Mutating a nanobody against a transcriptional regulatory protein from Eubacteriales

Target sequence: MKKTVGFECRTLSNLIKRKVDGINAEKDLEGLTASQGRILGFLNARGDEVCYQKDVEEHFNCRRSTMTEMLKLMEQNGFIERKNAPHDQRLKMLTLTDKGRLVLEETLKTFDGVEKDMLEGISDEDLETFFAVIDKCKQNLLK

Starting nanobody, numbered sequentially along the chain: DVQLVESGGGLVQPGGSLRLSCAASESNISSRILAWYRQGPGEQRELVAVIGTTDSTYYADSVKGRFTISRDNAKNMVYLLMSNLRPEDTAVYYCNRWNKQPWGQGTQVTVSS

Folding the sequences together gives this model.
């Protein structure tokens, strides 16, 4: 059977996801959805920059009602705080809590561990070639 | 299933210190997020401190700066060092996996003159 880039990439992605989910479940993190994790990462990457709910809606291309439901759950779990902006009650300011930072750190450790395991026995040279080939494939698809 | 047994509680004067211990009976805790909770008289149980698998910590605002959570993975132990204790710290303290049940019997801490 002939190998294809698309199938192999999808298969690898599914394997990575299954490993990550398994490890997070062992840490009692199975209640954190992938979307919630991405939001925590987004807030963390902004550092001290003010983040509004509309910024998250735009970044993830998500409907306001869906985002509001997700953020309420994250607030209830103590991962974020939501406050009205001082000059516009319709704007919700989002900040990452210390608990949210701890949860994000655990998730990132899981990703780093899976990455290390996946690359066992792969030389730096082979990995650089792999990234170069992937980049070229992406460029060809953007034409 | 991991069973966790709390110890080290007692009667202490305001301003005093106590160190609580939590022993895991069966499994390696190095891959677990672990926490201390407390429940005061007539109150709901509240989260006090959390220690992650990276040894990063979280503390409730009411105890930040006074309590320290730590762990010894080789001994399967989790600790809570409580300093500058106040009467409002009076509670039964529980150690558990983060957000998991069932709860053990806990250890009573009473801060009174």
């Amino acid at each position: 059977m002939k190998k294809t880039v698309g199938f192999e990439c999808r298969t690898l992605s599914n394997l990575i996801k299954r490993k990550v989910d398994g490890i997070n479940a062992e840490k009692d993190l199975e209640g954190l959805t992938a979307s919630q994790g991405r939001i925590l990462g987004f807030l963390n990457a902004r550092g001290d920059e003010v983040c509004y709910q509309k910024d998250v809606e735009e970044h993830f291309n998500c409907r306001r009602s869906t985002m509001t439901e997700m953020l309420k759950l994250m607030e209830q779990n103590g991962f974020i705080e939501r406050k009205n902006a001082p000059h516009d009650q319709r704007l919700k300011m989002l900040t990452l809590t210390d608990k949210g930072r701890l949860v994000l750190e655990e998730t990132l450790k899981t990703f780093d561990g899976v990455e290390k395991d996946m690359l066992e026995g792969i030389s730096d040279e082979d990995l650089e070639t792999f990234f170069a080939v992937i980049d070229k494939c992406k460029q060809n698809l953007l034409k | 299933d991991v069973q966790l047994v709390e110890s080290g509680g007692g009667l202490v004067q305001p301003g005093g210190s106590l160190r609580l211990s939590c022993a895991a009976s069966e499994s390696n805790i190095s891959s677990r997020i672990l926490a201390w909770y407390r429940q005061g008289p007539g109150e709901q149980r509240e989260l006090v401190a959390v220690i992650g698998t990276t040894d990063s910590t979280y503390y409730a605002d009411s105890v930040k700066g006074r309590f320290t959570i730590s762990r010894d993975n080789a001994k399967n132990m989790v600790y809570l060092l409580m300093s500058n204790l106040r009467p409002e710290d009076t509670a039964v303290y529980y150690c558990n996996r983060w957000n998991k049940q069932p709860w053990g019997q806990g250890t009573q801490v009473t801060v009174s003159s």

All structures and binding effects described here are computed predictions, not measurements.

Q: What happens when R is changed to N at position 32, in the binder's CDR1?

A: Predicted affinity is essentially unchanged. Both side chains hydrogen-bond to the backbone of target E26, which suggests that this contact needs neither arginine's length nor its charge. The starting design remains the parent sequence, the best so far and the basis for the next candidate.

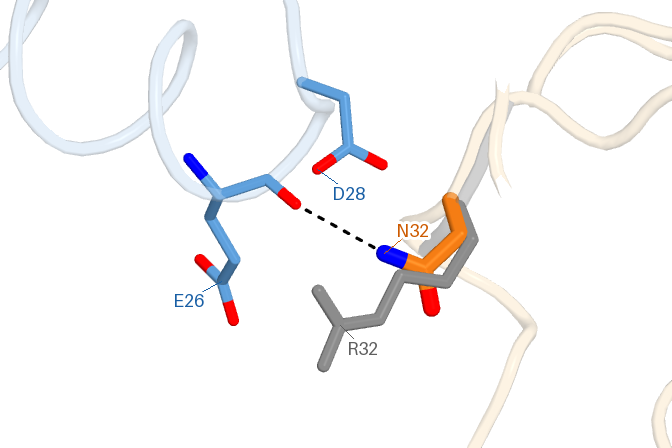
R to N at position 32 near target E26 and D28, with the old side chain in gray, the new one in orange and target residues in blue. Here and below, any dashes link polar atoms that lie close in one sampled model; a bond that most other predictions lack is treated as absent in the text.

Q: What does T to N at position 53, in CDR2, do?

A: It is predicted to impair binding. Threonine lies against target K27 and E106 and hydrogen-bonds to E106 and K109 through both side chain and backbone. Asparagine keeps only the backbone bond to E106. Binder T54 and S56 gain contacts, but these apparently cannot replace the fit of the short, hydroxyl-bearing threonine. The mutation is dropped.

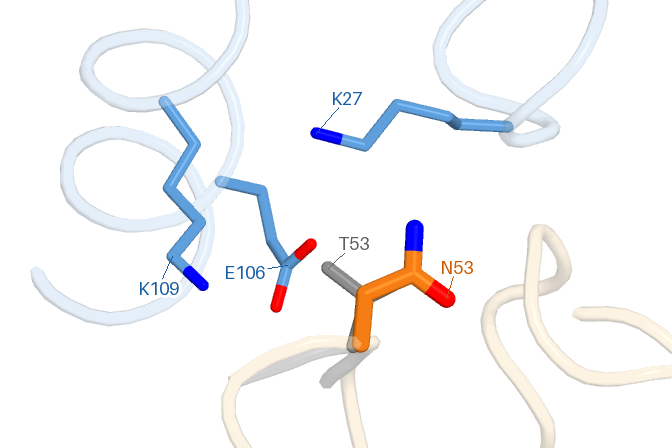
T to N at position 53, with target K27, E106 and K109.

Q: How does W to Y at position 98, in CDR3, fare?

A: The mutation is computed to be roughly neutral. Tryptophan rests on target L29, K99 and V103. The smaller tyrosine loses V103, while binder R97 settles against target D28. Either aromatic ring seems adequate here, and the parent sequence keeps W98.

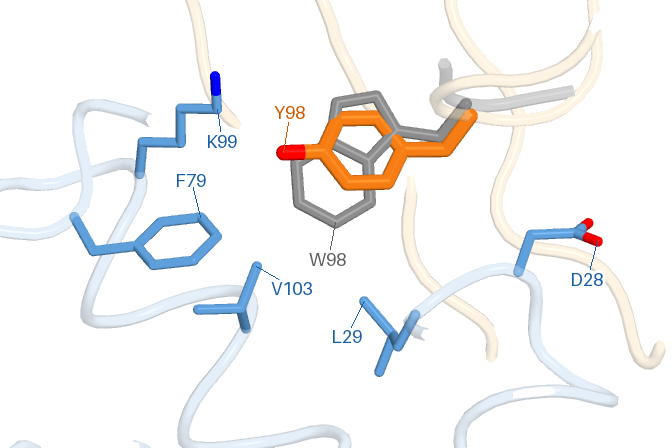
W to Y at position 98, with target D28, L29, F79, K99 and V103.

Q: What is the effect of N to S at position 28, in CDR1?

A: Predicted affinity rises. Neither residue makes a lasting contact with the target, so the contacts do not explain the gain. An effect on the shape of the loop is possible. S28 enters the parent sequence.

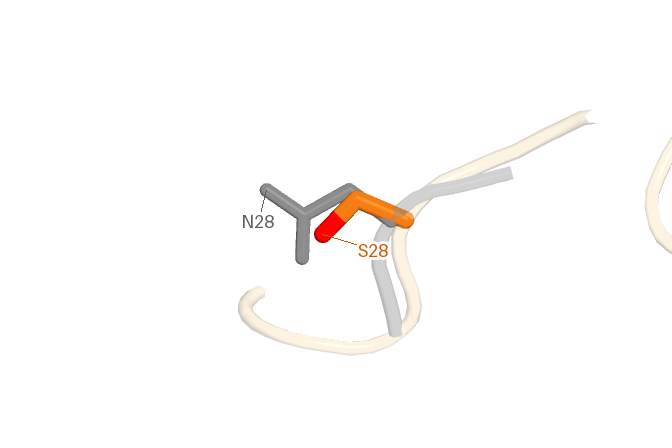
N to S at position 28, with no target residue close enough to be drawn.

Q: What about V to P at position 50, in CDR2?

A: This candidate is predicted to improve binding. Proline sits against target L102, as valine did, and binder Y58 and W98 now reach that leucine too. Binder K100 loses its salt bridge to target E30, but closer nonpolar packing around L102 may outweigh the loss. P50 is carried forward.

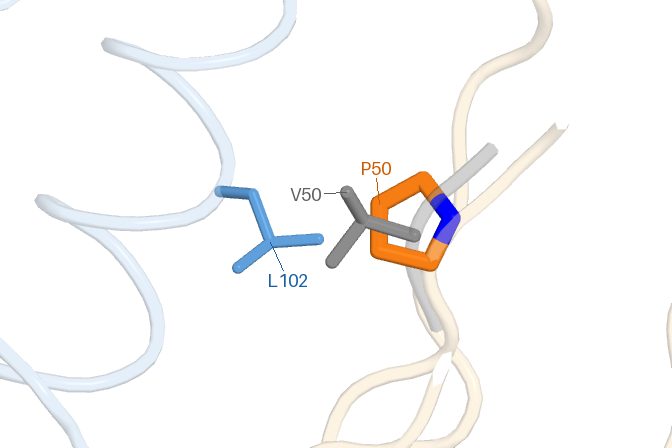
V to P at position 50, with target L102.

Q: What follows from combining P to M at position 50, T to Y at position 54 and Y to D at position 58, all in CDR2?

A: The combination is predicted to destabilize the complex greatly, and the binder can no longer be placed reliably. In the parent sequence, P50 touches target L102, T54 hydrogen-bonds to target E105, and Y58 covers target D98, K99 and L102. Larger residues at 50 and 54 could crowd the helix, and aspartate could repel target D98. No single mutation can be blamed, and none is kept.

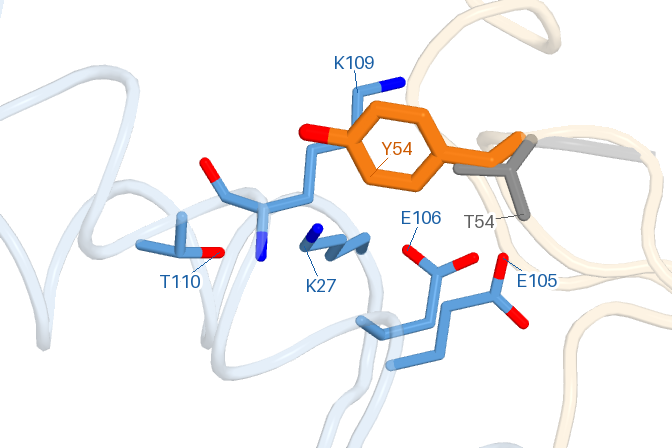
T to Y at position 54, laid onto the earlier design's pose, with target K27, E105, E106, K109 and T110.

Q: What results from R to Y at position 32, P to V at position 50 and Y to F at position 58, spanning CDR1 and CDR2?

A: Together they are computed to be favorable. Y32 gives up the bond to the backbone of target E26 and only grazes E26 and K27, while binder R97 now bonds to that backbone. The restored V50 only brushes target L102. F58 covers target D98, K99 and L102 as tyrosine did, so the hydroxyl seems dispensable.

Elsewhere in the binder, T54 gains a backbone hydrogen bond to target E106, and S56 meets L102 as W98 leaves it. The credit cannot be divided among the mutations, and all three pass into the parent sequence.

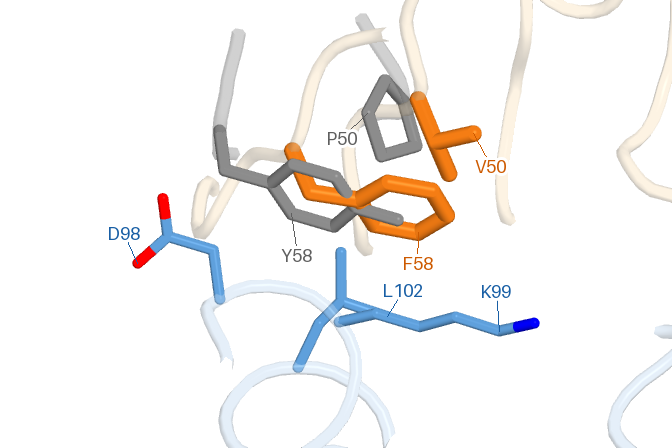
Y to F at position 58 and P to V at position 50, with target D98, K99 and L102.

Q: How does the complex respond to I to S at position 33, in CDR1?

A: Predicted affinity falls steeply, and no dependable binding arrangement emerges. Isoleucine lies against target L29, in a loop, and E106, in a helix. Serine is probably too small and polar to fill the space between them. I33 stays.

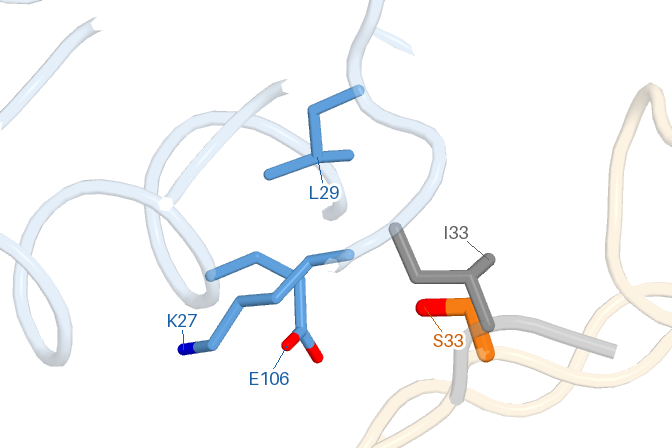
I to S at position 33, with target K27, L29 and E106.

Q: What does S to P at position 56, in CDR2, bring?

A: It is predicted to impair binding severely, leaving the binder's position uncertain. Serine touches target L102 and hydrogen-bonds to E105. Proline has no hydroxyl or backbone NH to donate such a bond, and its ring may also distort the loop. The parent sequence is unchanged.

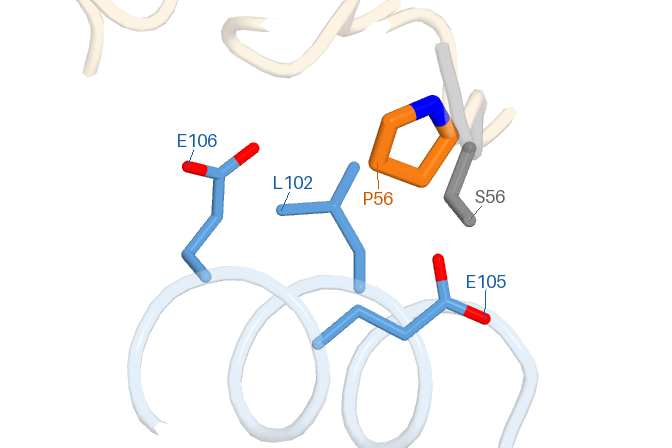
S to P at position 56, with target L102, E105 and E106.

Q: What happens with S to R at position 31 in CDR1, plus S to I at position 56 and F to E at position 58 in CDR2?

A: The set is computed to be highly unfavorable, with no trustworthy model of the complex. S31 only skims target K27, where arginine would bring like charges together. Isoleucine lacks the hydroxyl that S56 offers target E105, and glutamate replaces the ring over target L102 with a negative charge near D98. Any of these could contribute, and the candidate is discarded.

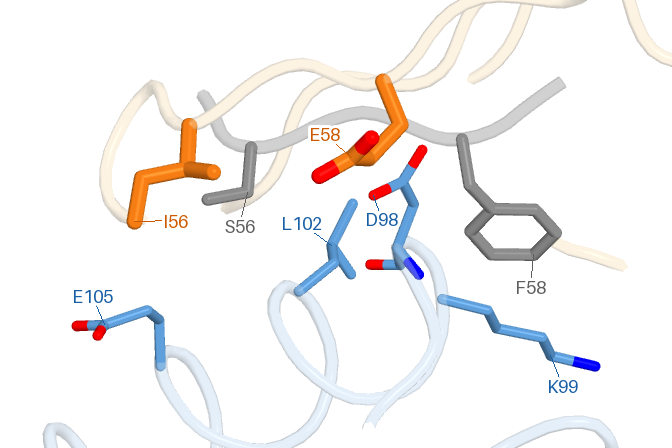
F to E at position 58 and S to I at position 56, with target D98, K99, L102 and E105.

Q: What is the outcome of G to K at position 52, in CDR2?

A: The mutation is predicted to destabilize the complex greatly, and the binder finds no well-defined placement. Glycine makes only faint contact with target L102 and E106. Although lysine could in principle pair with a nearby glutamate, there is probably no room for it so close to the helix. G52 is retained.

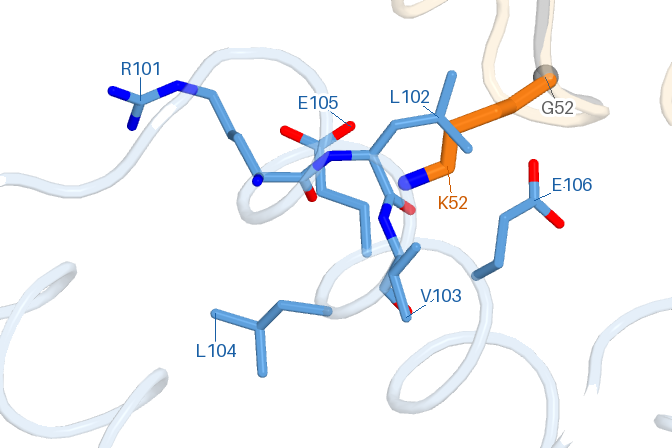
G to K at position 52, laid onto the earlier design's pose, with target R101, L102, V103, L104, E105 and E106.

Q: What if G to K at position 52 comes with S to F at position 56 and T to Y at position 57, also in CDR2?

A: Predicted affinity falls sharply, and the docking is unreliable. Phenylalanine cannot reproduce the hydrogen bond from S56 to target E105, and tyrosine adds bulk where T57 lightly touches target D98 and L102. Since K52 alone gives a similar result, the two aromatic residues cannot be judged separately. None is adopted.

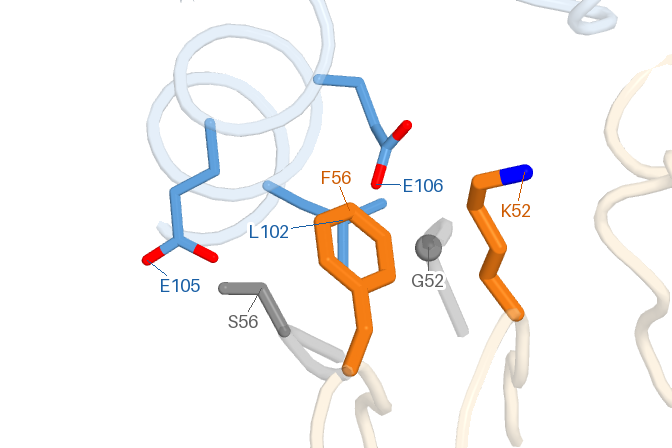
S to F at position 56 and G to K at position 52, with target L102, E105 and E106.

Q: And if G to K at position 52 comes with R to K at position 97 and W to R at position 98, both in CDR3?

A: This is computed to be strongly unfavorable, again without a credible placement. In the parent sequence, R97 forms a salt bridge with target D28 and bonds to the backbone of E26, while W98 rests on target K99 and V103. Lysine has fewer hydrogen-bond donors than arginine, and R98 could repel target K99. However, K52 may account for the whole loss. The parent sequence stands.

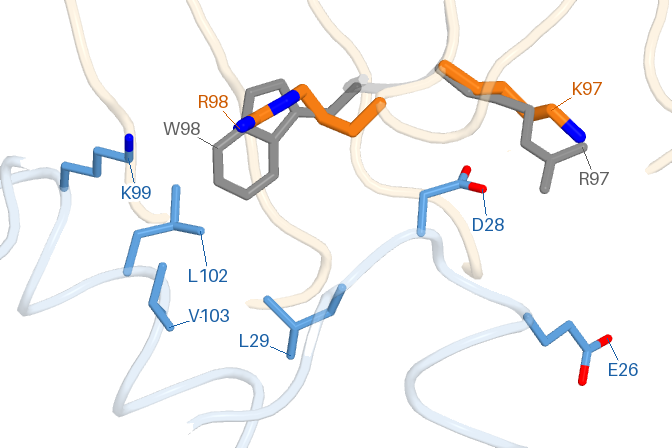
W to R at position 98 and R to K at position 97, laid onto the earlier design's pose, with target E26, D28, L29, K99, L102 and V103.

Q: How does F to W at position 58, in CDR2, turn out?

A: It is predicted to impair binding substantially. Tryptophan still meets target D98 and K99 but loses L102. Binder T54 no longer rests against target E105, and binder R97 loses its bond to target E26, although binder K100 regains the salt bridge to target E30. The larger ring may push the binder out of position, and it is not kept.

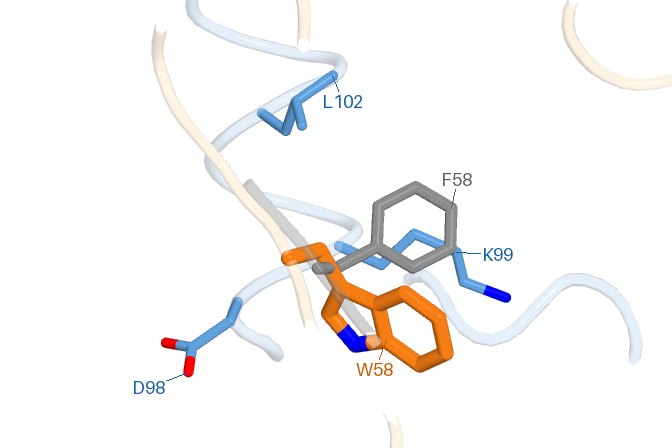
F to W at position 58, with target D98, K99 and L102.

Q: What does F to L at the same position do?

A: Predicted affinity falls, though less than with tryptophan. Leucine likewise keeps target D98 and K99 and loses L102. Binder W98 picks up that leucine, but S56 lets go of it, and T54 eases away from target E105. Hydrophobicity alone seems insufficient, with a flat six-membered ring spanning this patch best. F58 remains.

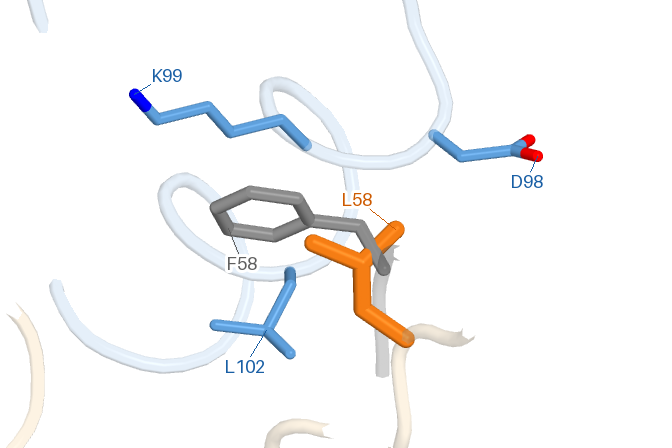
F to L at position 58, with target D98, K99 and L102.

Q: What comes of V to S at position 50, in CDR2?

A: The change is predicted to destabilize the complex considerably. Both residues touch target L102 only lightly, and the differences appear nearby. Binder I33 gains contact with L102 while S56 loses it, and T54 loses its packing against target E105 and its backbone bond to E106. A compact nonpolar residue, whether valine or proline, may help hold CDR2 against the helix. V50 stays.

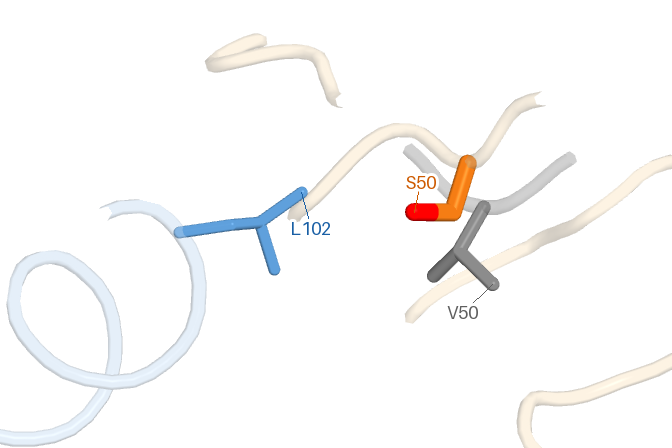
V to S at position 50, with target L102.

Q: What is the effect of R to Y at position 97, in CDR3?

A: It is computed to be unfavorable. Arginine forms a salt bridge with target D28 and bonds to the backbone of E26, whereas tyrosine makes no persistent target contact. Binder N99 moves against D28, but binder I33, T54 and K100 each lose a target interaction. A long, positively charged side chain likely suits this acidic loop better, and R97 is kept.

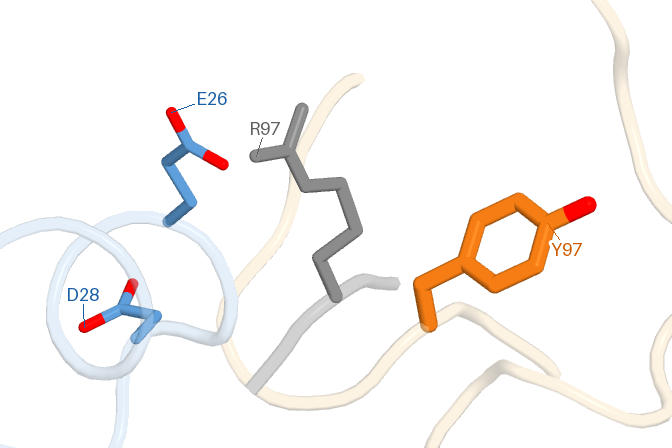
R to Y at position 97, with target E26 and D28.

Q: How does G to F at position 52, in CDR2, fare?

A: Predicted affinity falls drastically, and the binder's placement is unresolved. Glycine sits just within reach of target L102 and E106. An aromatic residue does as poorly here as lysine, which points to a lack of space or a need for glycine's backbone flexibility. The mutation is not adopted.

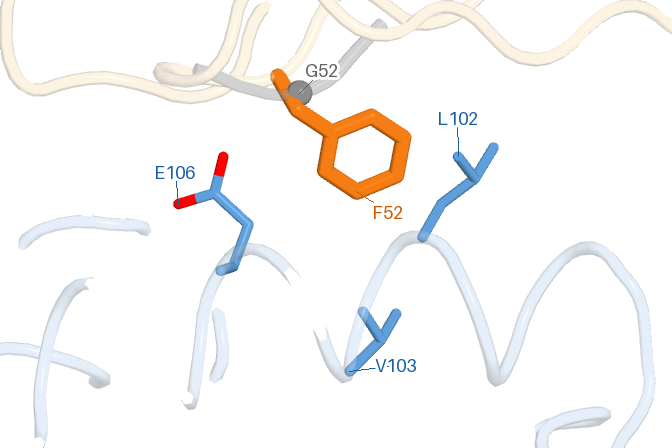
G to F at position 52, with target L102, V103 and E106.

The best design overall comes from the seventh candidate. It differs from the start by N to S at position 28, R to Y at position 32 and Y to F at position 58. It is predicted to bind far better than the starting nanobody, with moderate confidence in the modelled interface.

Its sequence is: DVQLVESGGGLVQPGGSLRLSCAASESSISSYILAWYRQGPGEQRELVAVIGTTDSTFYADSVKGRFTISRDNAKNMVYLLMSNLRPEDTAVYYCNRWNKQPWGQGTQVTVSS

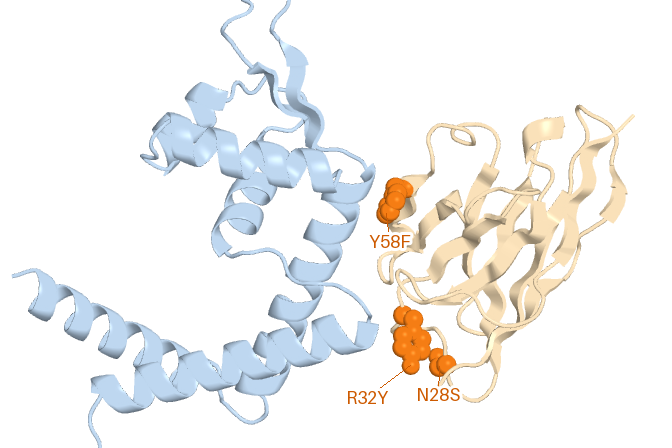
The whole final complex, with the target in pale blue, the binder in pale orange and the side chains that differ from the start as orange spheres.

Along the target's helical stretch from D98 to K109, the predictions favor a close-fitting CDR2. That means glycine at binder position 52 and small hydroxyl-bearing residues at 53, 54 and 56, which hydrogen-bond to target E105, E106 and K109. Around target L102, they favor a compact nonpolar residue at binder position 50 and a ring the size of phenylalanine at 58. Binder I33 supplies nonpolar bulk between target L29 and E106, and position 98 accepts tryptophan or tyrosine against target K99.

The modelled interface also pairs positive charges with the target's acidic residues: binder R97 and K100 with target D28, and binder K64, in the framework, with target D98. Of these, only position 97 is tested alone. The predictions argue against large side chains at binder position 52, serine at 33 or 50, asparagine at 53, proline at 56, tryptophan or leucine at 58, and trading the charge at 97 for an aromatic ring.